# Side-chain swaps in a minibinder against riboflavin synthase

Target, riboflavin synthase from Pseudomonadota: MFSGIIKGVGKIIECSDVGDDRRLNIEHKGLDMSFLNPGDSVAVNGACLTVVESKAEYFTVDVSIETLTKTTLGDWQLGNAVNLENALRLGDSLDGHFVTGHVDGVGHIESLSESGRSTVLRIRTNEKVAPFLAQKGSVAVDGVSLTVNEVENSLFHVNIIPHTRENTVIDGYALGTAVNIEVDLIARYLERLYRYENNTKGIDINLLKKYGYTS

Starting 68-residue minibinder: RSKFEILLEFAEEALEKGETPREAFENYIKYTHENPDEIESKITLKELLEYIEKLEKVVEKLEKRAKQ

Backbone model:
């Protein structure tokens, strides 16, 4: 369980296969080693992974085939930078957003533009993710908790302040960059409540638009 | 109240009154749209996990009743 506030930017320094799974060694900075014991959870670009081994300069995770296929992790190579966040403790505070580390889908950077000192990212999603994005709601992009400014069908806009850009992998984003997306946990509960009516239809996108949960 | 607490209250009310899961959904959506200033954003992880645990139980009960 994570806050969506990145604690450090790591680097993939080794990548190997273990059966159908993938084993990664990730060089870390800014993470407290007391949070990187075997069995601990760590978010890597917003994907919750379990530490299998920890050393002074890096930690090791195994990535399941399911995670490889559902996230950007399947495309990662040596030298790739990754966002790192250690798991929350019970007394930690959250400001309206909670990141589970279960990625909902992969999006792509469609545009980057400047707005004053900030960067506006336009991110293309898909029909599985878009219904759960709401204006003024929260979203996690590569594990970074962000506020949704606008939603236009499967496209959403976020505003990135300089501090966030400089302290995350966002500084390296370009057109076409693939990113992990996790929708707000509240939206998952809303979908469950909606889908269990007597009607077998999925969530009503028009109802969410009426109340500002999508554009 | 947090949005999780508010959702839990509408889910519990739906269970008590014999309302459907969709009615709980619609009541929550309407309330939060009409009362944006009444939604508290800060919550501890402990509080969130407690609300999630209660939500899972209530939503499961609503789902089971809806299948009947």

The site centers on a target helix bearing L185, I186, Y189, L190, R192, L193 and Y194, with Y196 just beyond, and a target loop spanning L88 to F98. The binder meets it with three helices and the loop before helix 3. All structures and outcomes here are computed, and none has been checked by experiment.

Each variant is made from the running best, initially the starting design, and compared with it.

## 1. I52W and E63R

Would these swaps disrupt binding?

Result: Yes, predicted binding falls sharply, and both are dropped. In helix 3, binder I52 rests on target L185, while binder E63 forms a salt bridge with target R192. Tryptophan may be too bulky, or arginine repelled, but the variant has no reliable pose to show which.

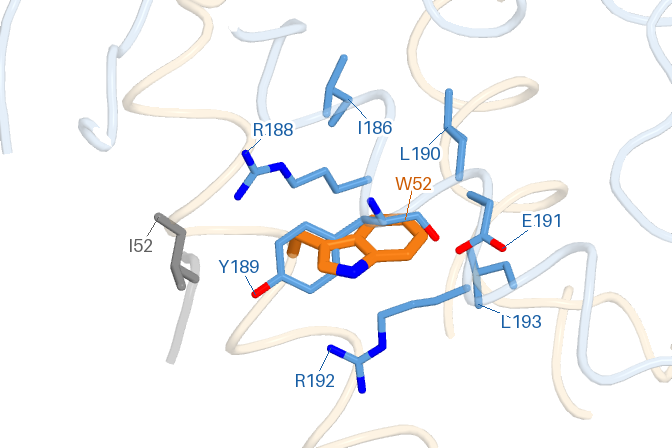
I52W overlaid on the earlier pose near target Y189 and R192, with the old side chain gray, the new orange and target residues blue. Only one of the repeated predictions is pictured each time, with dashes for its possible hydrogen bonds; the text goes by what most predictions agree on, which may be fewer bonds.

## 2. K30R and E63D

Does this pair help, hurt or make no difference?

Result: It hurts predicted binding and is discarded. Binder D63 still touches target Y196 but loses the bridge to target R192, and binder K3 loses contact with target D184 and I186. Binder position 30 hardly engages the target with either residue. Neither swap is isolated.

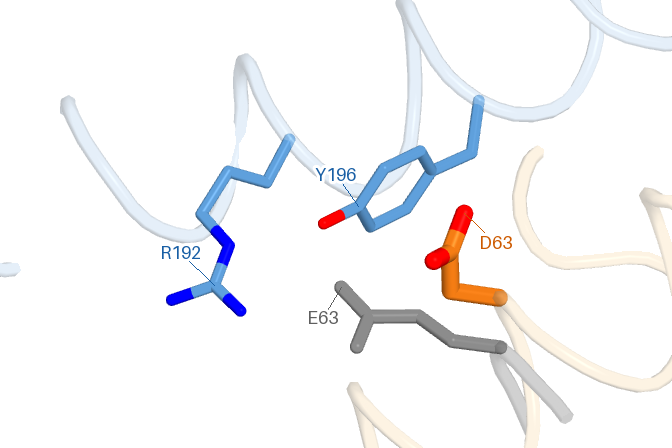
E63D beside target R192 and Y196.

## 3. K3S

How does predicted affinity change with K3S?

Result: It falls steeply, so lysine stays. Binder K3, in helix 1, pairs with target D184, touches target I186 and hydrogen-bonds to the target G96 backbone. Short, uncharged serine probably cannot replace these contacts, and no dependable pose emerges.

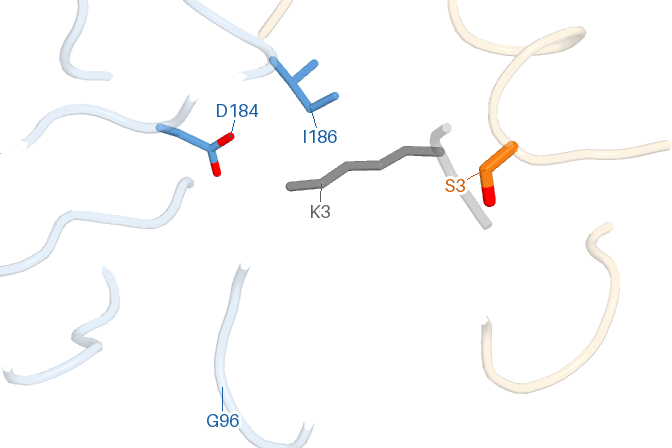
K3S with target G96, D184 and I186.

## 4. E63I

Should I prioritize E63I when choosing binders to make?

Result: Yes, predicted binding rises, and this becomes the running best. Binder I63 gives up the salt bridge and lies against target R192 and Y196. Arginine's hydrocarbon stem and the tyrosine ring plausibly suit a nonpolar partner. Elsewhere, binder K42 gains a salt bridge with target D95.

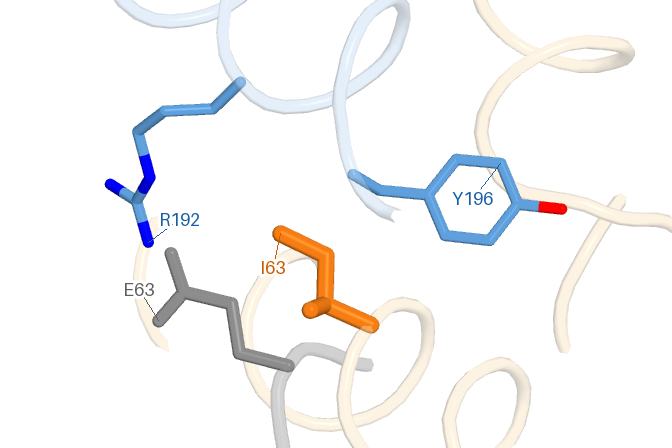
E63I beside target R192 and Y196.

## 5. I29N, T44N and K46L

How would these swaps change the interaction?

Result: They are predicted to weaken it greatly, and none is kept. Binder I29 grazes target L190, binder T44 touches target G91, and binder K46 shares a backbone hydrogen bond with target L90. Leucine could keep such a bond, and without a trustworthy pose the cause stays unclear.

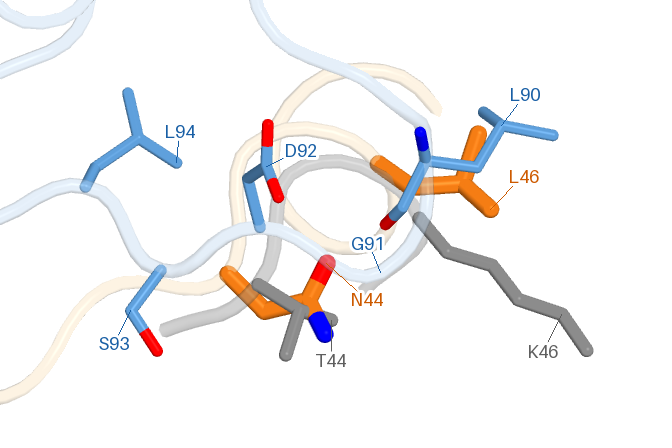
T44N and K46L overlaid on the earlier pose along target L90 to L94.

## 6. L45I

How does L45I fare against the running best?

Result: It is predicted to fare worse, so leucine stays. Binder I45, at the start of helix 3, keeps the backbone bond to target D92 but loses target M1 and F98. Branching nearer the backbone seems to fit this nonpolar pocket less well.

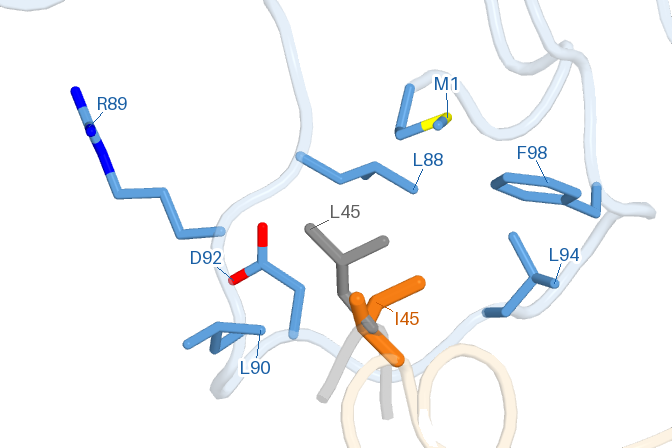
L45I among target M1, L88, L90, D92 and F98.

## 7. Y28L and L49Q

Would this pair disrupt binding?

Result: Yes, modeled binding suffers badly, and the pair is dropped. Binder Y28 covers target L190, and binder L49 meets target M1. Removing a ring or adding polarity could spoil these nonpolar contacts, though the variant cannot be placed with confidence.

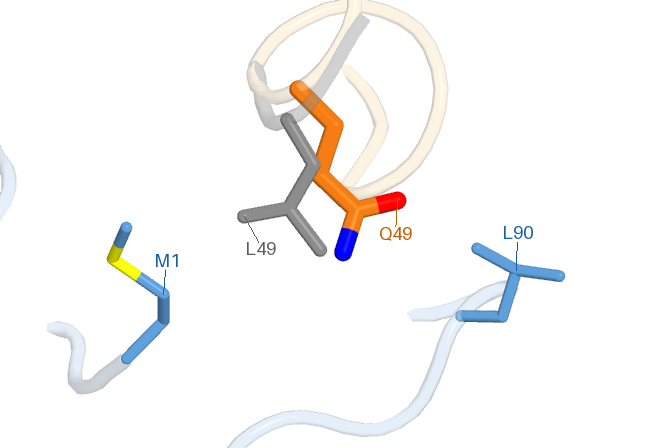
L49Q near target M1 and L90.

## 8. F25A and K61E

How would you rate these swaps: helpful, harmful or neutral?

Result: Helpful to predicted binding, and both join the running best. In helix 2, binder F25 contacts target L190 and Y194, whereas alanine meets target L193. Binder E26 and I29 pick up target Y194 and L190 respectively, suggesting that a smaller residue lets the helix resettle. Binder position 61 makes no lasting contact either way, but its charge could still contribute.

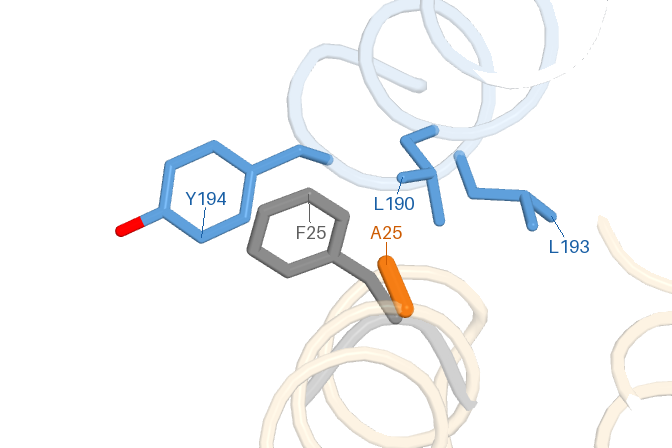
F25A near target L190, L193 and Y194, with the old binder overlaid on the new pose.

## 9. H33Y, I43L and E56Q

What happens to predicted affinity with these swaps?

Result: It falls, and the running best stands. Binder Q56, in helix 3, keeps a hydrogen bond to target Y189 but loses the salt bridge to target R192 and contacts with target G202 and I203. Binder L43 preserves the backbone bond to target L94, and binder Y33 reaches target Y211. No single swap can be blamed.

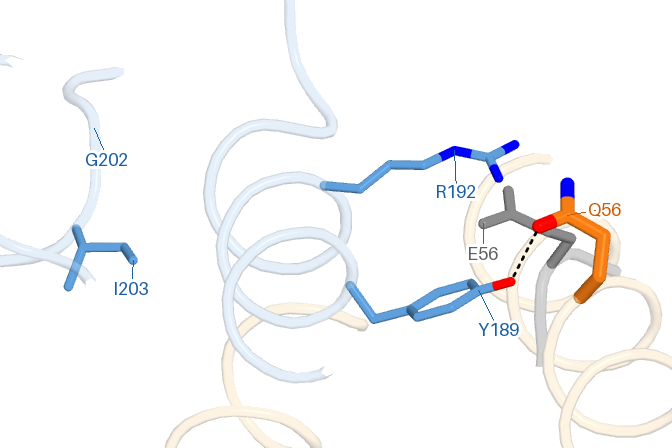
E56Q with target Y189, R192, G202 and I203.

## 10. V59I

Does V59I deserve priority?

Result: Not particularly; predicted binding is about unchanged, and the variant is not adopted. Both residues sit against target Y189 and L193. The extra carbon reaches target R192, while binder I52 loses target I205, perhaps an even trade.

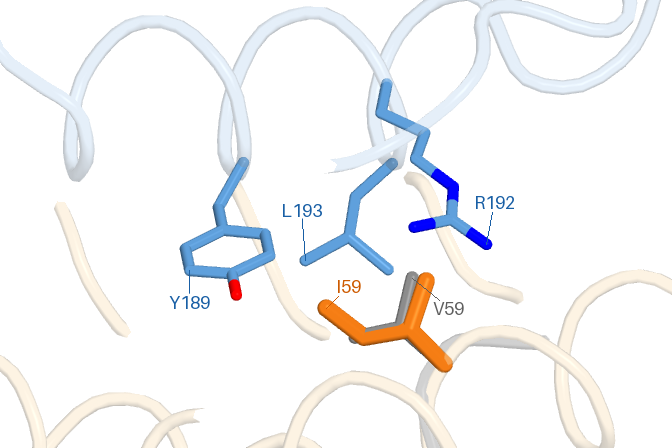
V59I against target Y189, R192 and L193.

## 11. E53D and E56N

How would this pair alter the interaction?

Result: Little change is predicted, so the running best stays. Binder E53 only brushes the target, and aspartate makes no stable contact. Binder N56 keeps both the hydrogen bond and packing with target Y189 without bridging to target R192, suggesting that this salt bridge is dispensable.

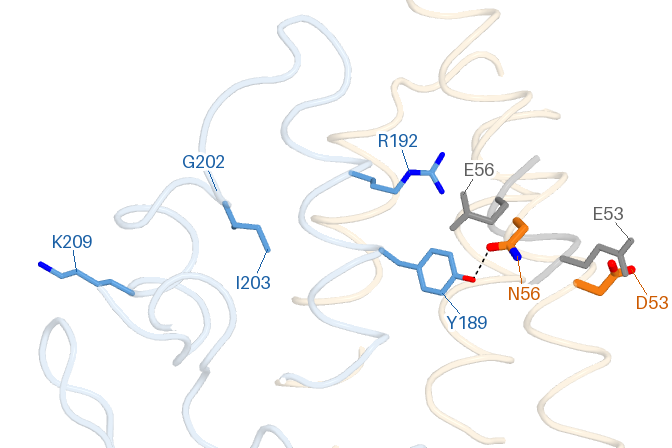
E56N and E53D with target Y189, R192, I203 and K209.

## 12. E26Y

Briefly, how does E26Y compare with the running best?

Result: It fares far worse in the prediction and is dropped. Binder E26 lies against target Y194. A rigid ring may crowd the meeting of the two helices, but there is no reliable pose to confirm this.

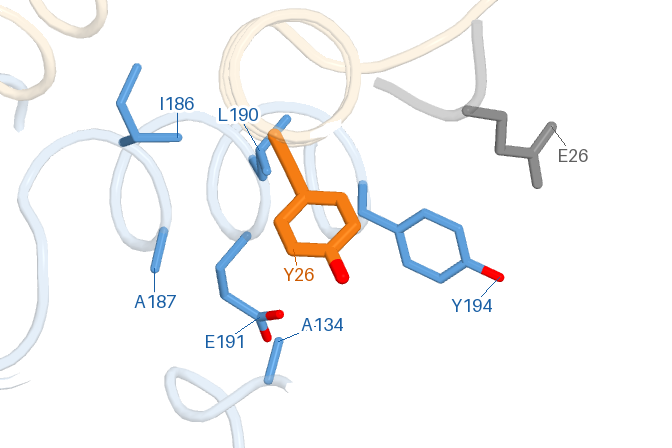
E26Y overlaid on the earlier pose near target L190, E191 and Y194.

## 13. Y28F and K42R

Would these swaps disrupt binding?

Result: Yes, predicted binding weakens, and neither is kept. Binder F28 still covers target I186 and L190, and binder R42 still pairs with target D95, so local contacts do not explain the decline. Farther away, binder R22 loses its salt bridge with target E197.

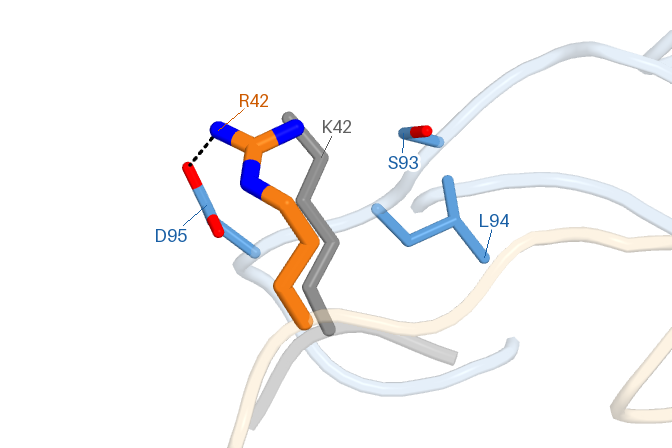
K42R beside target S93, L94 and D95.

## 14. I43P, L48A and V59I

Do these swaps help, hurt or do neither?

Result: They help predicted binding, and all three enter the running best. Binder P43 keeps the backbone bond to target L94 and may stiffen the binder's loop. Binder A48 largely withdraws from target L94 and F98, while binder F4, L45 and L49 gain contact with that ring. V59I looks neutral alone, which points to the other swaps or the combination.

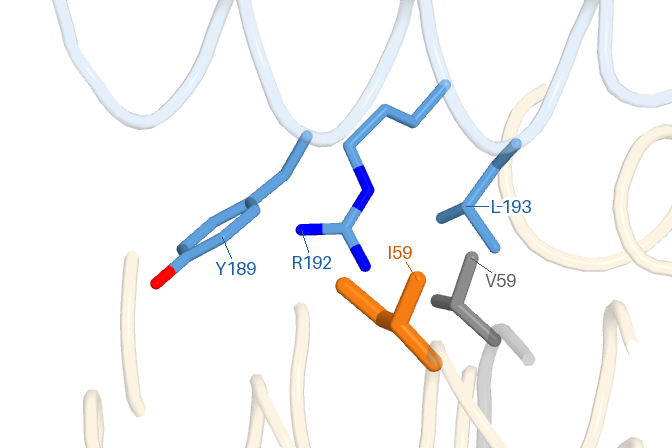
V59I with target Y189, R192 and L193.

## 15. S41A, T44N and E56R

How does predicted affinity respond to these swaps?

Result: It falls, so they are discarded. Binder R56 loses the hydrogen bond to target Y189 and the bridge to target R192, whose like charge may repel it. In the binder's loop, A41 stays peripheral and N44 gains a hydrogen bond to the target G91 backbone. Their separate effects are unknown.

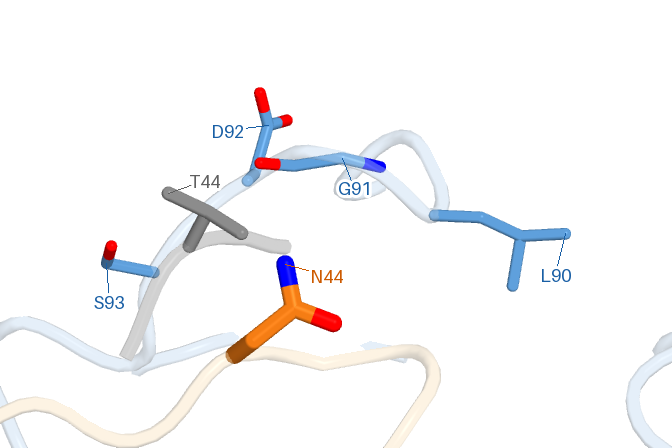
T44N along target L90 to S93.

## 16. A25Y, I29V and I63E

Should I put this variant high on my list?

Result: No, predicted binding falls sharply, and the running best stands. The pose shifts: binder Y25 and V29 move toward target G137 and its neighbors, binder E63 misses target R192, and binder F4 leaves target L185. Bulk at binder position 25 may drive the move, though the swaps are not separated.

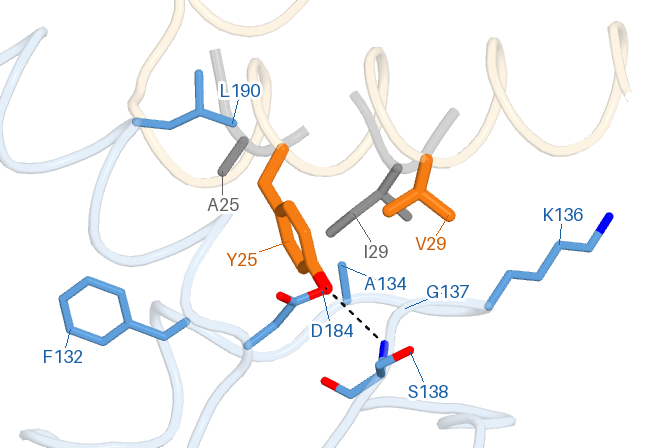
A25Y and I29V near target K136, G137, S138 and D184, with the old binder overlaid on the new pose.

## 17. I63M

What would I63M do to the interaction?

Result: It is predicted to change little, so isoleucine stays. Binder M63 also lies against target R192 and Y196, consistent with a surface that accepts different nonpolar shapes.

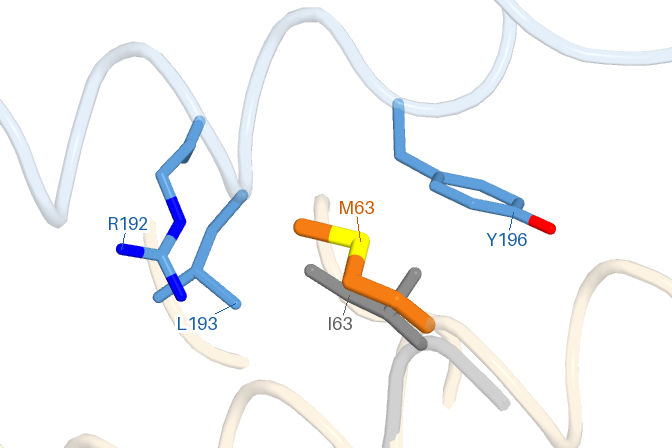
I63M beside target R192, L193 and Y196.

## The overall best

The best design carries F25A, I43P, L48A, V59I, K61E and E63I. Its interface is confidently modeled, and it is predicted to bind far better than the start.

Final sequence: RSKFEILLEFAEEALEKGETPREAAENYIKYTHENPDEIESKPTLKEALEYIEKLEKVIEELIKRAKQ

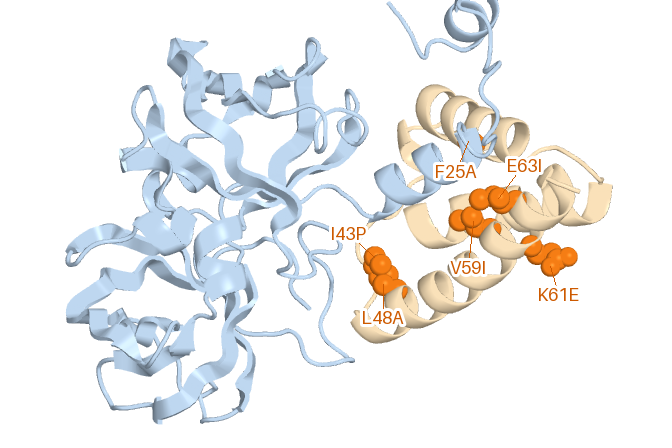
The final complex, with the target pale blue, the binder pale orange and side chains that differ from the start as orange spheres.

## What this target wants

Along the target helix and neighboring Y196, the predictions favor a mostly nonpolar face, supplied by binder F4, P21, Y28, I29, I52, L55 and I59. They favor isoleucine or methionine at binder position 63 and, judging from combined swaps, a small residue at 25. Binder position 56 seems best served by glutamate or asparagine, which both hydrogen-bond to and lie against target Y189. At the edges, the favored design keeps binder K3 on target I186 and binder R22 paired with target E197.

At the target loop, the predictions favor backbone hydrogen bonds from binder positions 43, 45 and 46, with leucine at 45 reaching target M1 and F98. Binder P43 and A48 are favored together, alongside I59.

The clearest swaps to avoid are K3S, E26Y and, less severely, L45I, each predicted to weaken binding alone. Large aromatics at binder positions 25 or 52, polar residues at 29 or 49, and arginine at 56 or 63 near target R192 are also suspect, though that evidence comes only from combined swaps.